# Side-chain swaps in a minibinder against a secreted Actinomycetes protein

The target is a secreted protein from Actinomycetes, or possibly one domain of it.

Target sequence: MRKVTRLRRLGLVSAAVALGLATTPVAAYADGYDTPRSATVDGAGSTYAAGKAAAEQRARAAVLAVGHDCTPGQYDTFLTYMSPGGGTWVFRSTHQAMCVD

Starting binder sequence: NAAIEQLKYIARFKKENAKSEEDREFYQELIDLLEKGDPEGVVERLAEKHGEDADYEPGSEAYREVFKKVLRKELEIGDEFADILFDQLFVNQ

Co-folded model of the target and the binder:
């Protein structure tokens, strides 16, 4: 399917090609993923990895609470606080995705 | 200096999770500079990696902007936290 027919706007050309090479390009999603949604949410954890994952998981959950079925999208996540002893890590994540209404 | 220790924690995490030996060596270099109390050296190395110019007076606003930019790019540190770290490292000594 090279004609992978209507690759989406997510489909940068650097992504593509179909069948047999399967690398789904970026824009493998079908029609109907037309509604942009986003959420910005804080998350915290006792380690860097836990705090980052918490922020991103919560941001995804917030997007899915409205959209239900959404592309994987993108995350912009950054550290907003770390306790001097390293025991608390707080991140803020903005998640953006294209969803089906 | 709390800022030095906080940056060391962050750099150690990045080293432990680096996917290549080059990246692990880079983060170790940052850790070594921080252990020597050389945050200016950290800024110089980060600026070199990210194509930024760090030839400003430490503590100046231009130096602050370079610091924040490279911390966000390499360490994923947000601007507010980077400003707190900057003040502790270069202003409120």
């Amino acid at each position: 399917m090279r004609k992978v027919t209507r690759l989406r706007r997510l489909g940068l050309v650097s992504a593509a090609v179909a069948l047999g090479l399967a690398t789904t390009p970026v824009a493998a999603y079908a029609d109907g993923y037309d509604t942009p949604r986003s959420a910005t949410v804080d998350g915290a954890g006792s380690t860097y990895a836990a705090g980052k994952a918490a922020a991103e998981q919560r941001a995804r959950a917030a997007v899915l609470a409205v959209g239900h079925d959404c592309t994987p999208g993108q995350y912009d996540t950054f550290l907003t606080y770390m306790s001097p002893g390293g025991g608390t890590w707080v991140f803020r994540s903005t998640h953006q995705a294209m969803c089906v209404d | 200096n709390a800022a030095i220790e906080q940056l060391k924690y962050i750099a150690r995490f990045k080293k432990e999770n680096a996917k290549s030996e080059e990246d692990r060596e880079f983060y170790q270099e940052l850790i070594d500079l921080l252990e020597k109390g050389d945050p200016e050296g950290v800024v110089e190395r980060l600026a070199e990696k990210h194509g930024e110019d760090a030839d400003y007076e430490p503590g100046s606003e231009a130096y602050r902007e370079v610091f924040k930019k490279v911390l966000r790019k390499e360490l994923e540190i947000g601007d507010e936290f980077a400003d707190i770290l900057f003040d502790q490292l270069f202003v409120n000594q």

None of these binders has been made or assayed; all structures and binding effects are predictions.

## R72Y

The binder's R72, in helix 4, forms a salt bridge with target D76 and rests against target F78. The swap to tyrosine is predicted to be affinity-neutral, so the starting design remains the running best. Y72 hydrogen-bonds to D76 and still meets F78, which suggests that a charge is dispensable here.

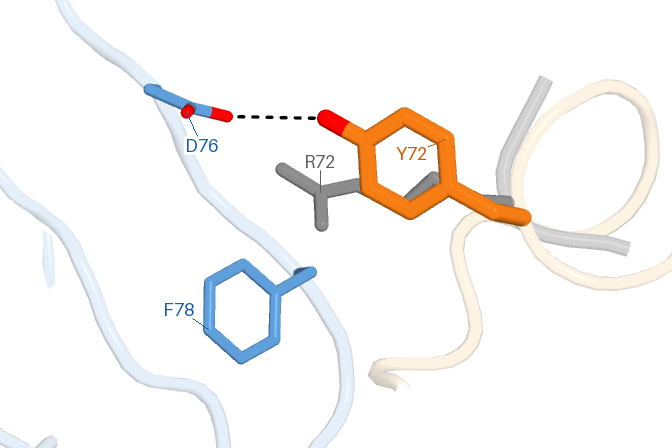
R72Y beside target D76 and F78, with the old side chain in gray, the new one in orange and target residues in blue. Each close-up shows one of several predicted models, with close polar atoms joined by dashes; the text follows the consensus of the predictions, so the two can differ.

## F13Y

In helix 1, the binder's F13 lies against target Y48. With tyrosine in its place, the computed outcome is a gain, and this mutant becomes the running best. Y13 keeps the contact with Y48 and shows no new hydrogen bond. The added hydroxyl may suit a partly exposed site, but the contacts do not explain the improvement.

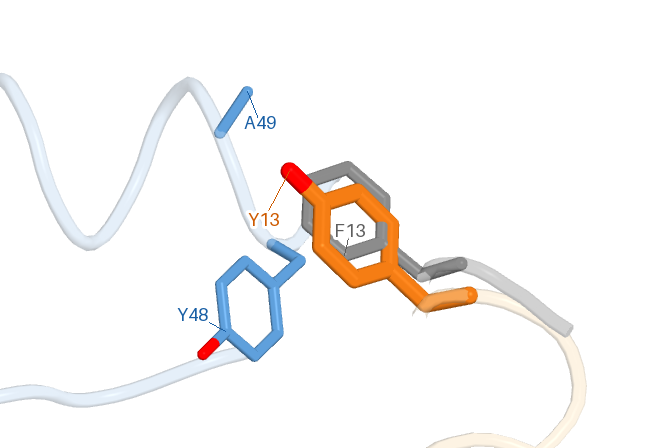
F13Y with target Y48 and A49.

## F81I

The binder's F81, in helix 5, spans target strand residues L79, T80, Y81 and M82. Modelled binding after F81I is worse than that of the running best. Isoleucine no longer reaches M82. Binder L75 gains a backbone hydrogen bond to target Y48, but binder Q6 loses its bond to the M82 backbone and binder Y9 loses hold of target G85. The effect seems to spread to helix 1.

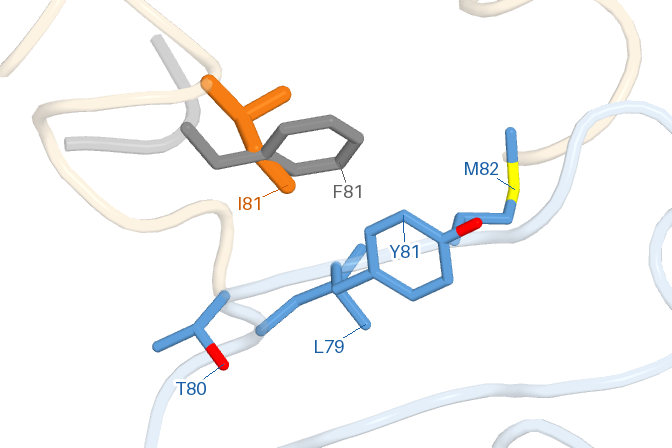
F81I with target L79, T80, Y81 and M82.

## A2W/K14T/R72F/E76Y

In helix 1, binder A2 grazes target P84 and binder K14 hydrogen-bonds to target Y48. Binder R72 meets target D76 and F78. The binder's loop residue E76 hydrogen-bonds to Y48, forms a salt bridge with target K52 and pairs backbones with target L79.

The combined mutant is predicted to lower affinity sharply, and it cannot be placed reliably on the target. Stripping several polar partners at once is a plausible cause, though no single swap can be blamed.

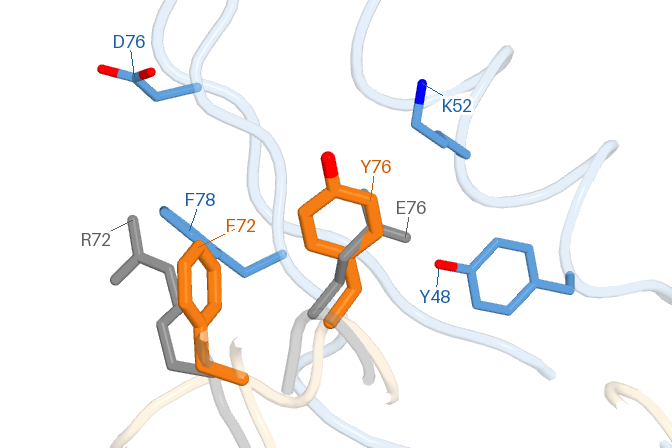
E76Y and R72F with target Y48, K52, D76 and F78.

## F81W

Tryptophan now replaces the binder's F81, the ring covering target L79 through M82. Against the running best, this mutant ties on predicted affinity and is not kept. W81 touches the same stretch, so the site appears to have room for a larger ring without rewarding it.

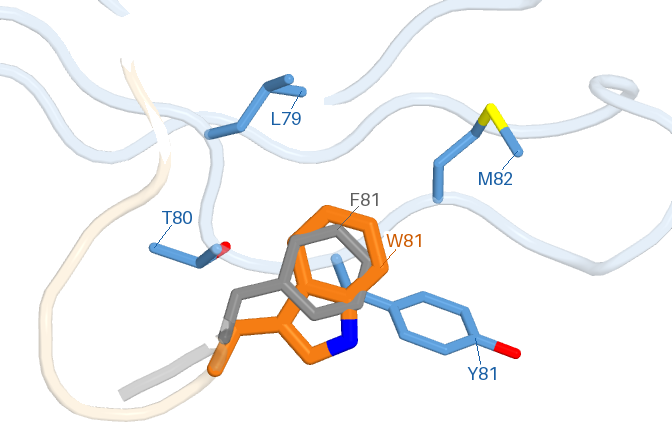
F81W with target L79, T80, Y81 and M82.

## F81V

The same binder phenylalanine, lying across target L79 through M82, is exchanged for valine. The expected effect on binding is negligible, and F81 stays.

Like isoleucine, V81 falls short of M82. Binder Q6 and Y9 lose their hydrogen bonds to the target backbone, and Y9 also leaves M82. Meanwhile binder I10 gains contact with target Y48 and binder Y13 with target A49, although binder K14 nears the like-charged target K52. The new packing may offset the losses. Missing M82 cannot by itself explain why isoleucine fares worse.

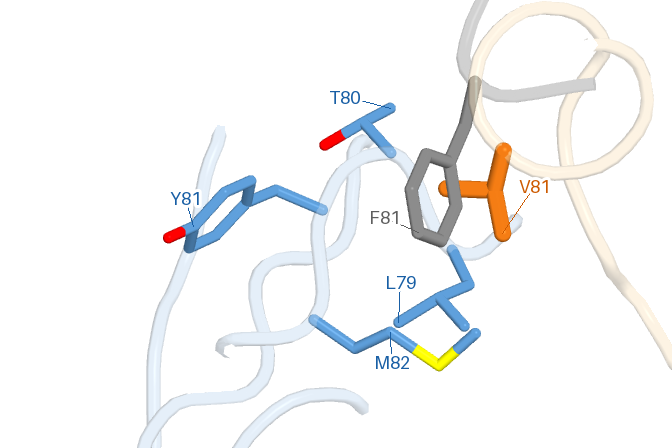
F81V with target L79, T80, Y81 and M82.

## Y9F

The binder's Y9, in helix 1, touches target M82, G85, G86 and W89 and hydrogen-bonds to the G85 backbone. Y9F is computed to be affinity-neutral and is not carried forward. Phenylalanine retains the packing and gives up the hydrogen bond, which therefore seems to contribute little.

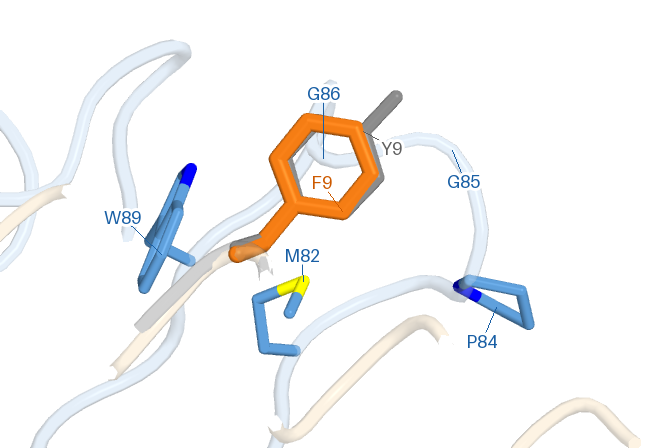
Y9F with target M82, P84, G85, G86 and W89.

## Q6N

The binder's Q6, also in helix 1, hydrogen-bonds to the backbone of target M82 and nestles against M82 and P84. With asparagine here, the predicted outcome is a loss relative to the running best. N6 still touches M82, but the hydrogen bond and the P84 contact disappear. The same amide on a side chain one methylene shorter probably cannot reach its partner.

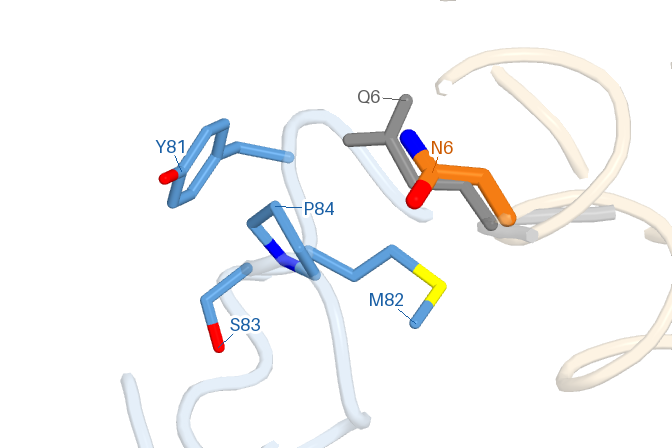
Q6N with target Y81, M82, S83 and P84.

## I10D/Y13R/R72K/F81L

Binder I10, in helix 1, sits against target L79, M82 and W89. Binder Y13 meets target Y48, binder R72 meets target D76 and F78, and binder F81 covers target L79 through M82.

Modelled binding after these swaps is far worse than that of the running best, with no dependable bound arrangement. Placing aspartate among nonpolar side chains is likely to be costly, but its effect cannot be separated from the other swaps.

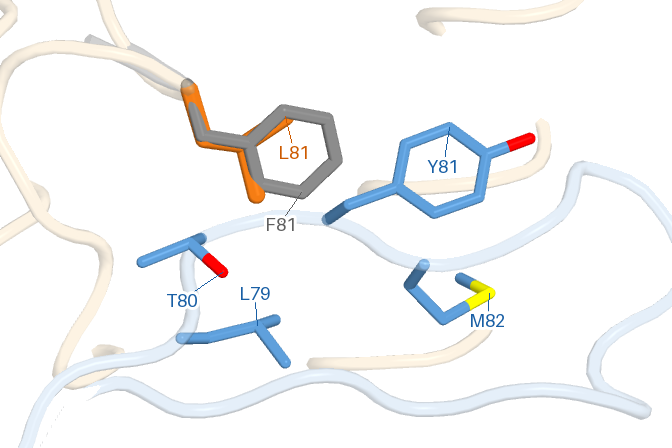
F81L with target L79, T80, Y81 and M82, the mutant being overlaid on the earlier design's pose.

## F81Q

Glutamine takes the place of the binder's F81 over target L79 through M82. The mutant is predicted to be affinity-lowering and is set aside. Q81 only brushes L79, T80 and Y81 and misses M82. A flexible, polar side chain presumably covers this surface poorly. Rings have served most consistently here, although valine shows that they are not essential.

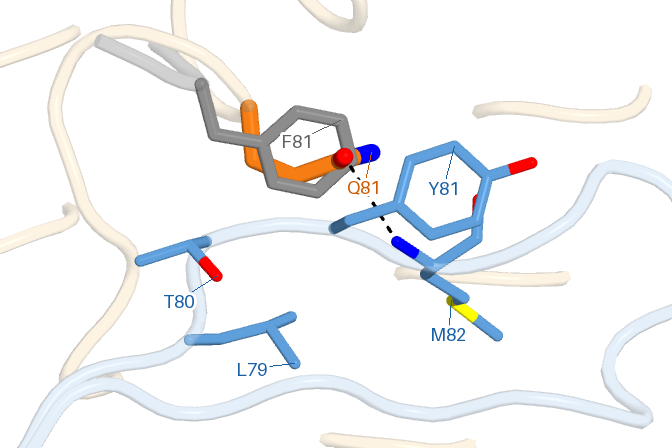
F81Q with target L79, T80, Y81 and M82.

## G78S

The binder's G78 lies in the loop between helices 4 and 5, where its backbone hydrogen-bonds to that of target L79. Against the running best, G78S wins on computed affinity and is carried forward alongside F13Y.

Serine preserves the backbone pairing, adds a side-chain hydrogen bond to the L79 backbone and makes contact with target T80. A small hydroxyl group suits the exposed backbone of a strand edge, which probably explains the gain. Replacing glycine may also steady the loop.

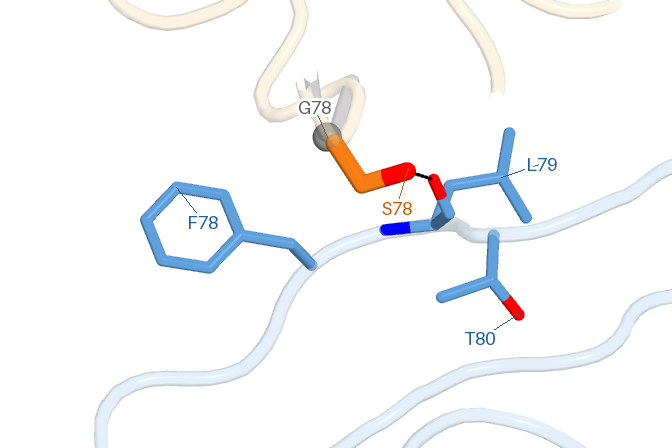
G78S with target F78, L79 and T80.

## Q6I

Isoleucine replaces binder Q6, which touches target M82 and P84 and bonds to the M82 backbone. The predicted effect on binding is unfavorable, so glutamine stays. I6 retains only the packing against M82. Asparagine has the amide without the length and isoleucine has no amide, which suggests that the position benefits from both.

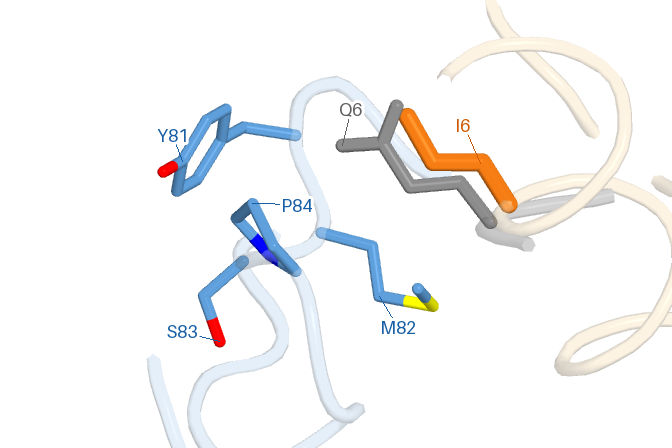
Q6I with target Y81, M82, S83 and P84.

## E5K/Q6L/S78Y/F81S

Binder E5, in helix 1, skims target P84, while binder Q6 engages target M82 and P84. Binder S78 meets target L79 and T80, and binder F81 covers target L79 through M82.

The combination is computed to be strongly affinity-reducing, and its position on the target is uncertain. Several side chains that grip the same strand change together, which may remove too much support. Their individual shares are unknown.

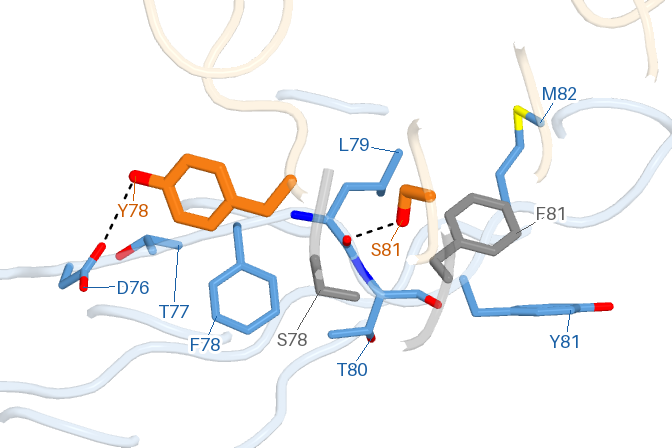
F81S and S78Y with target D76, T77, F78, L79, T80, Y81 and M82.

## Y9Q/E65Q/K68R/I84T

Binder Y9 touches target M82, G85, G86 and W89 and bonds to the G85 backbone. Binder E65 and K68, in helix 4, and binder I84, in helix 5, have no lasting contact with the target.

The predicted binding outcome is a gain, and all four swaps enter the running best. Q9 touches only M82, while Q65, R68 and T84 remain uninvolved, so the contacts do not account for the result. No swap can be credited alone, but the ring at binder position 9 is evidently dispensable in this setting.

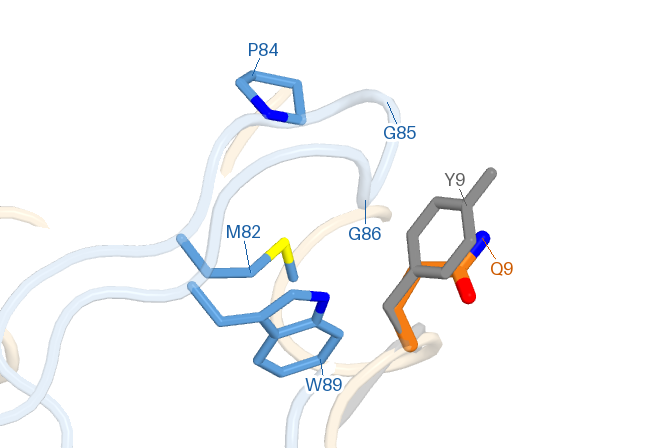
Y9Q with target M82, P84, G85, G86 and W89.

## Q6I in the Q9 background

Binder Q6 still bonds to the backbone of target M82 and touches M82 and P84, now with Q9 a helical turn away. With isoleucine at position 6, modelled binding is worse than that of the running best. Again only its M82 packing survives, and this time binder I10 also loses contact with M82. The repeat supports a preference for glutamine in both backgrounds.

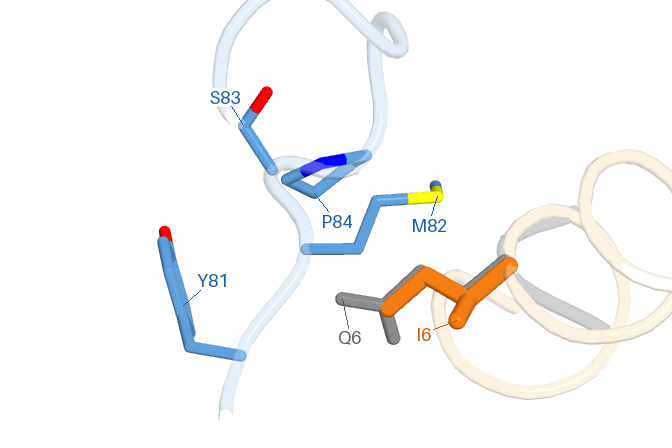
Q6I with target Y81, M82, S83 and P84.

## L75P

The binder's L75, at the end of helix 4, makes only glancing contact with target Y48. L75P is predicted to lower affinity greatly and is not kept.

P75 still grazes Y48 and binder I77 gains contact with target L79, but binder E76 loses its hydrogen bond to Y48. Proline lacks a backbone NH and restricts the chain's geometry, so it may distort the helix end and the adjoining binding loop.

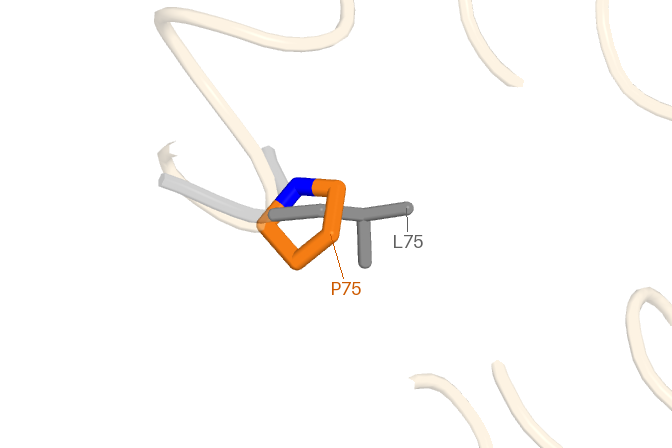
L75P, with no target residue near enough to be drawn.

## The resulting design

The best design overall carries Y9Q/F13Y/E65Q/K68R/G78S/I84T. It is predicted to bind far better than the starting design, and its interface is modelled with confidence.

Final binder sequence: NAAIEQLKQIARYKKENAKSEEDREFYQELIDLLEKGDPEGVVERLAEKHGEDADYEPGSEAYRQVFRKVLRKELEISDEFADTLFDQLFVNQ

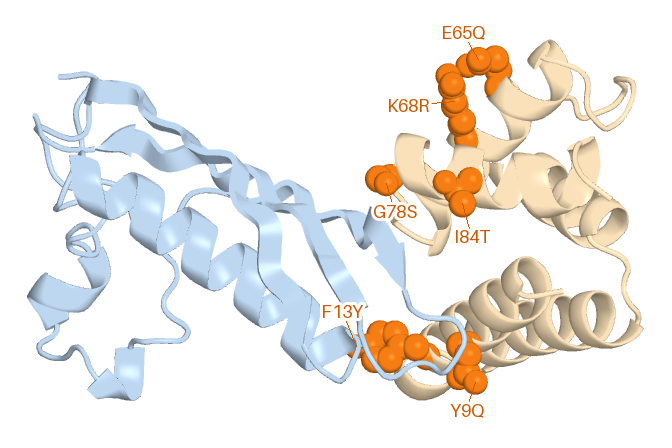
The whole final complex, with the target in pale blue, the binder in pale orange and side chains that differ from the start as orange spheres.

## What this target wants from a binder

The predictions favor a binder that follows the target strand from F78 to M82 while also holding target Y48. In the binder's loop, E76 and S78 pair backbones with target L79. A small hydroxyl side chain is favored at 78, and the acidic E76 reaches target Y48 and K52.

Binder position 81 favors a nonpolar side chain, most consistently an aromatic one, although valine is tolerated. Position 6 favors glutamine's long reach to the target M82 backbone, and position 13 favors tyrosine against target Y48. Binder I10 supplies nonpolar contact with target L79, M82 and W89, and binder K14 a hydrogen bond to Y48, but neither these residues nor E76 are varied alone. Binder positions 9 and 72 are more permissive, and R72 ends up touching target F78 without its original salt bridge.

The predictions argue against asparagine or isoleucine at binder position 6, glutamine or isoleucine at 81, proline at 75, and replacing several of the main contact residues at once.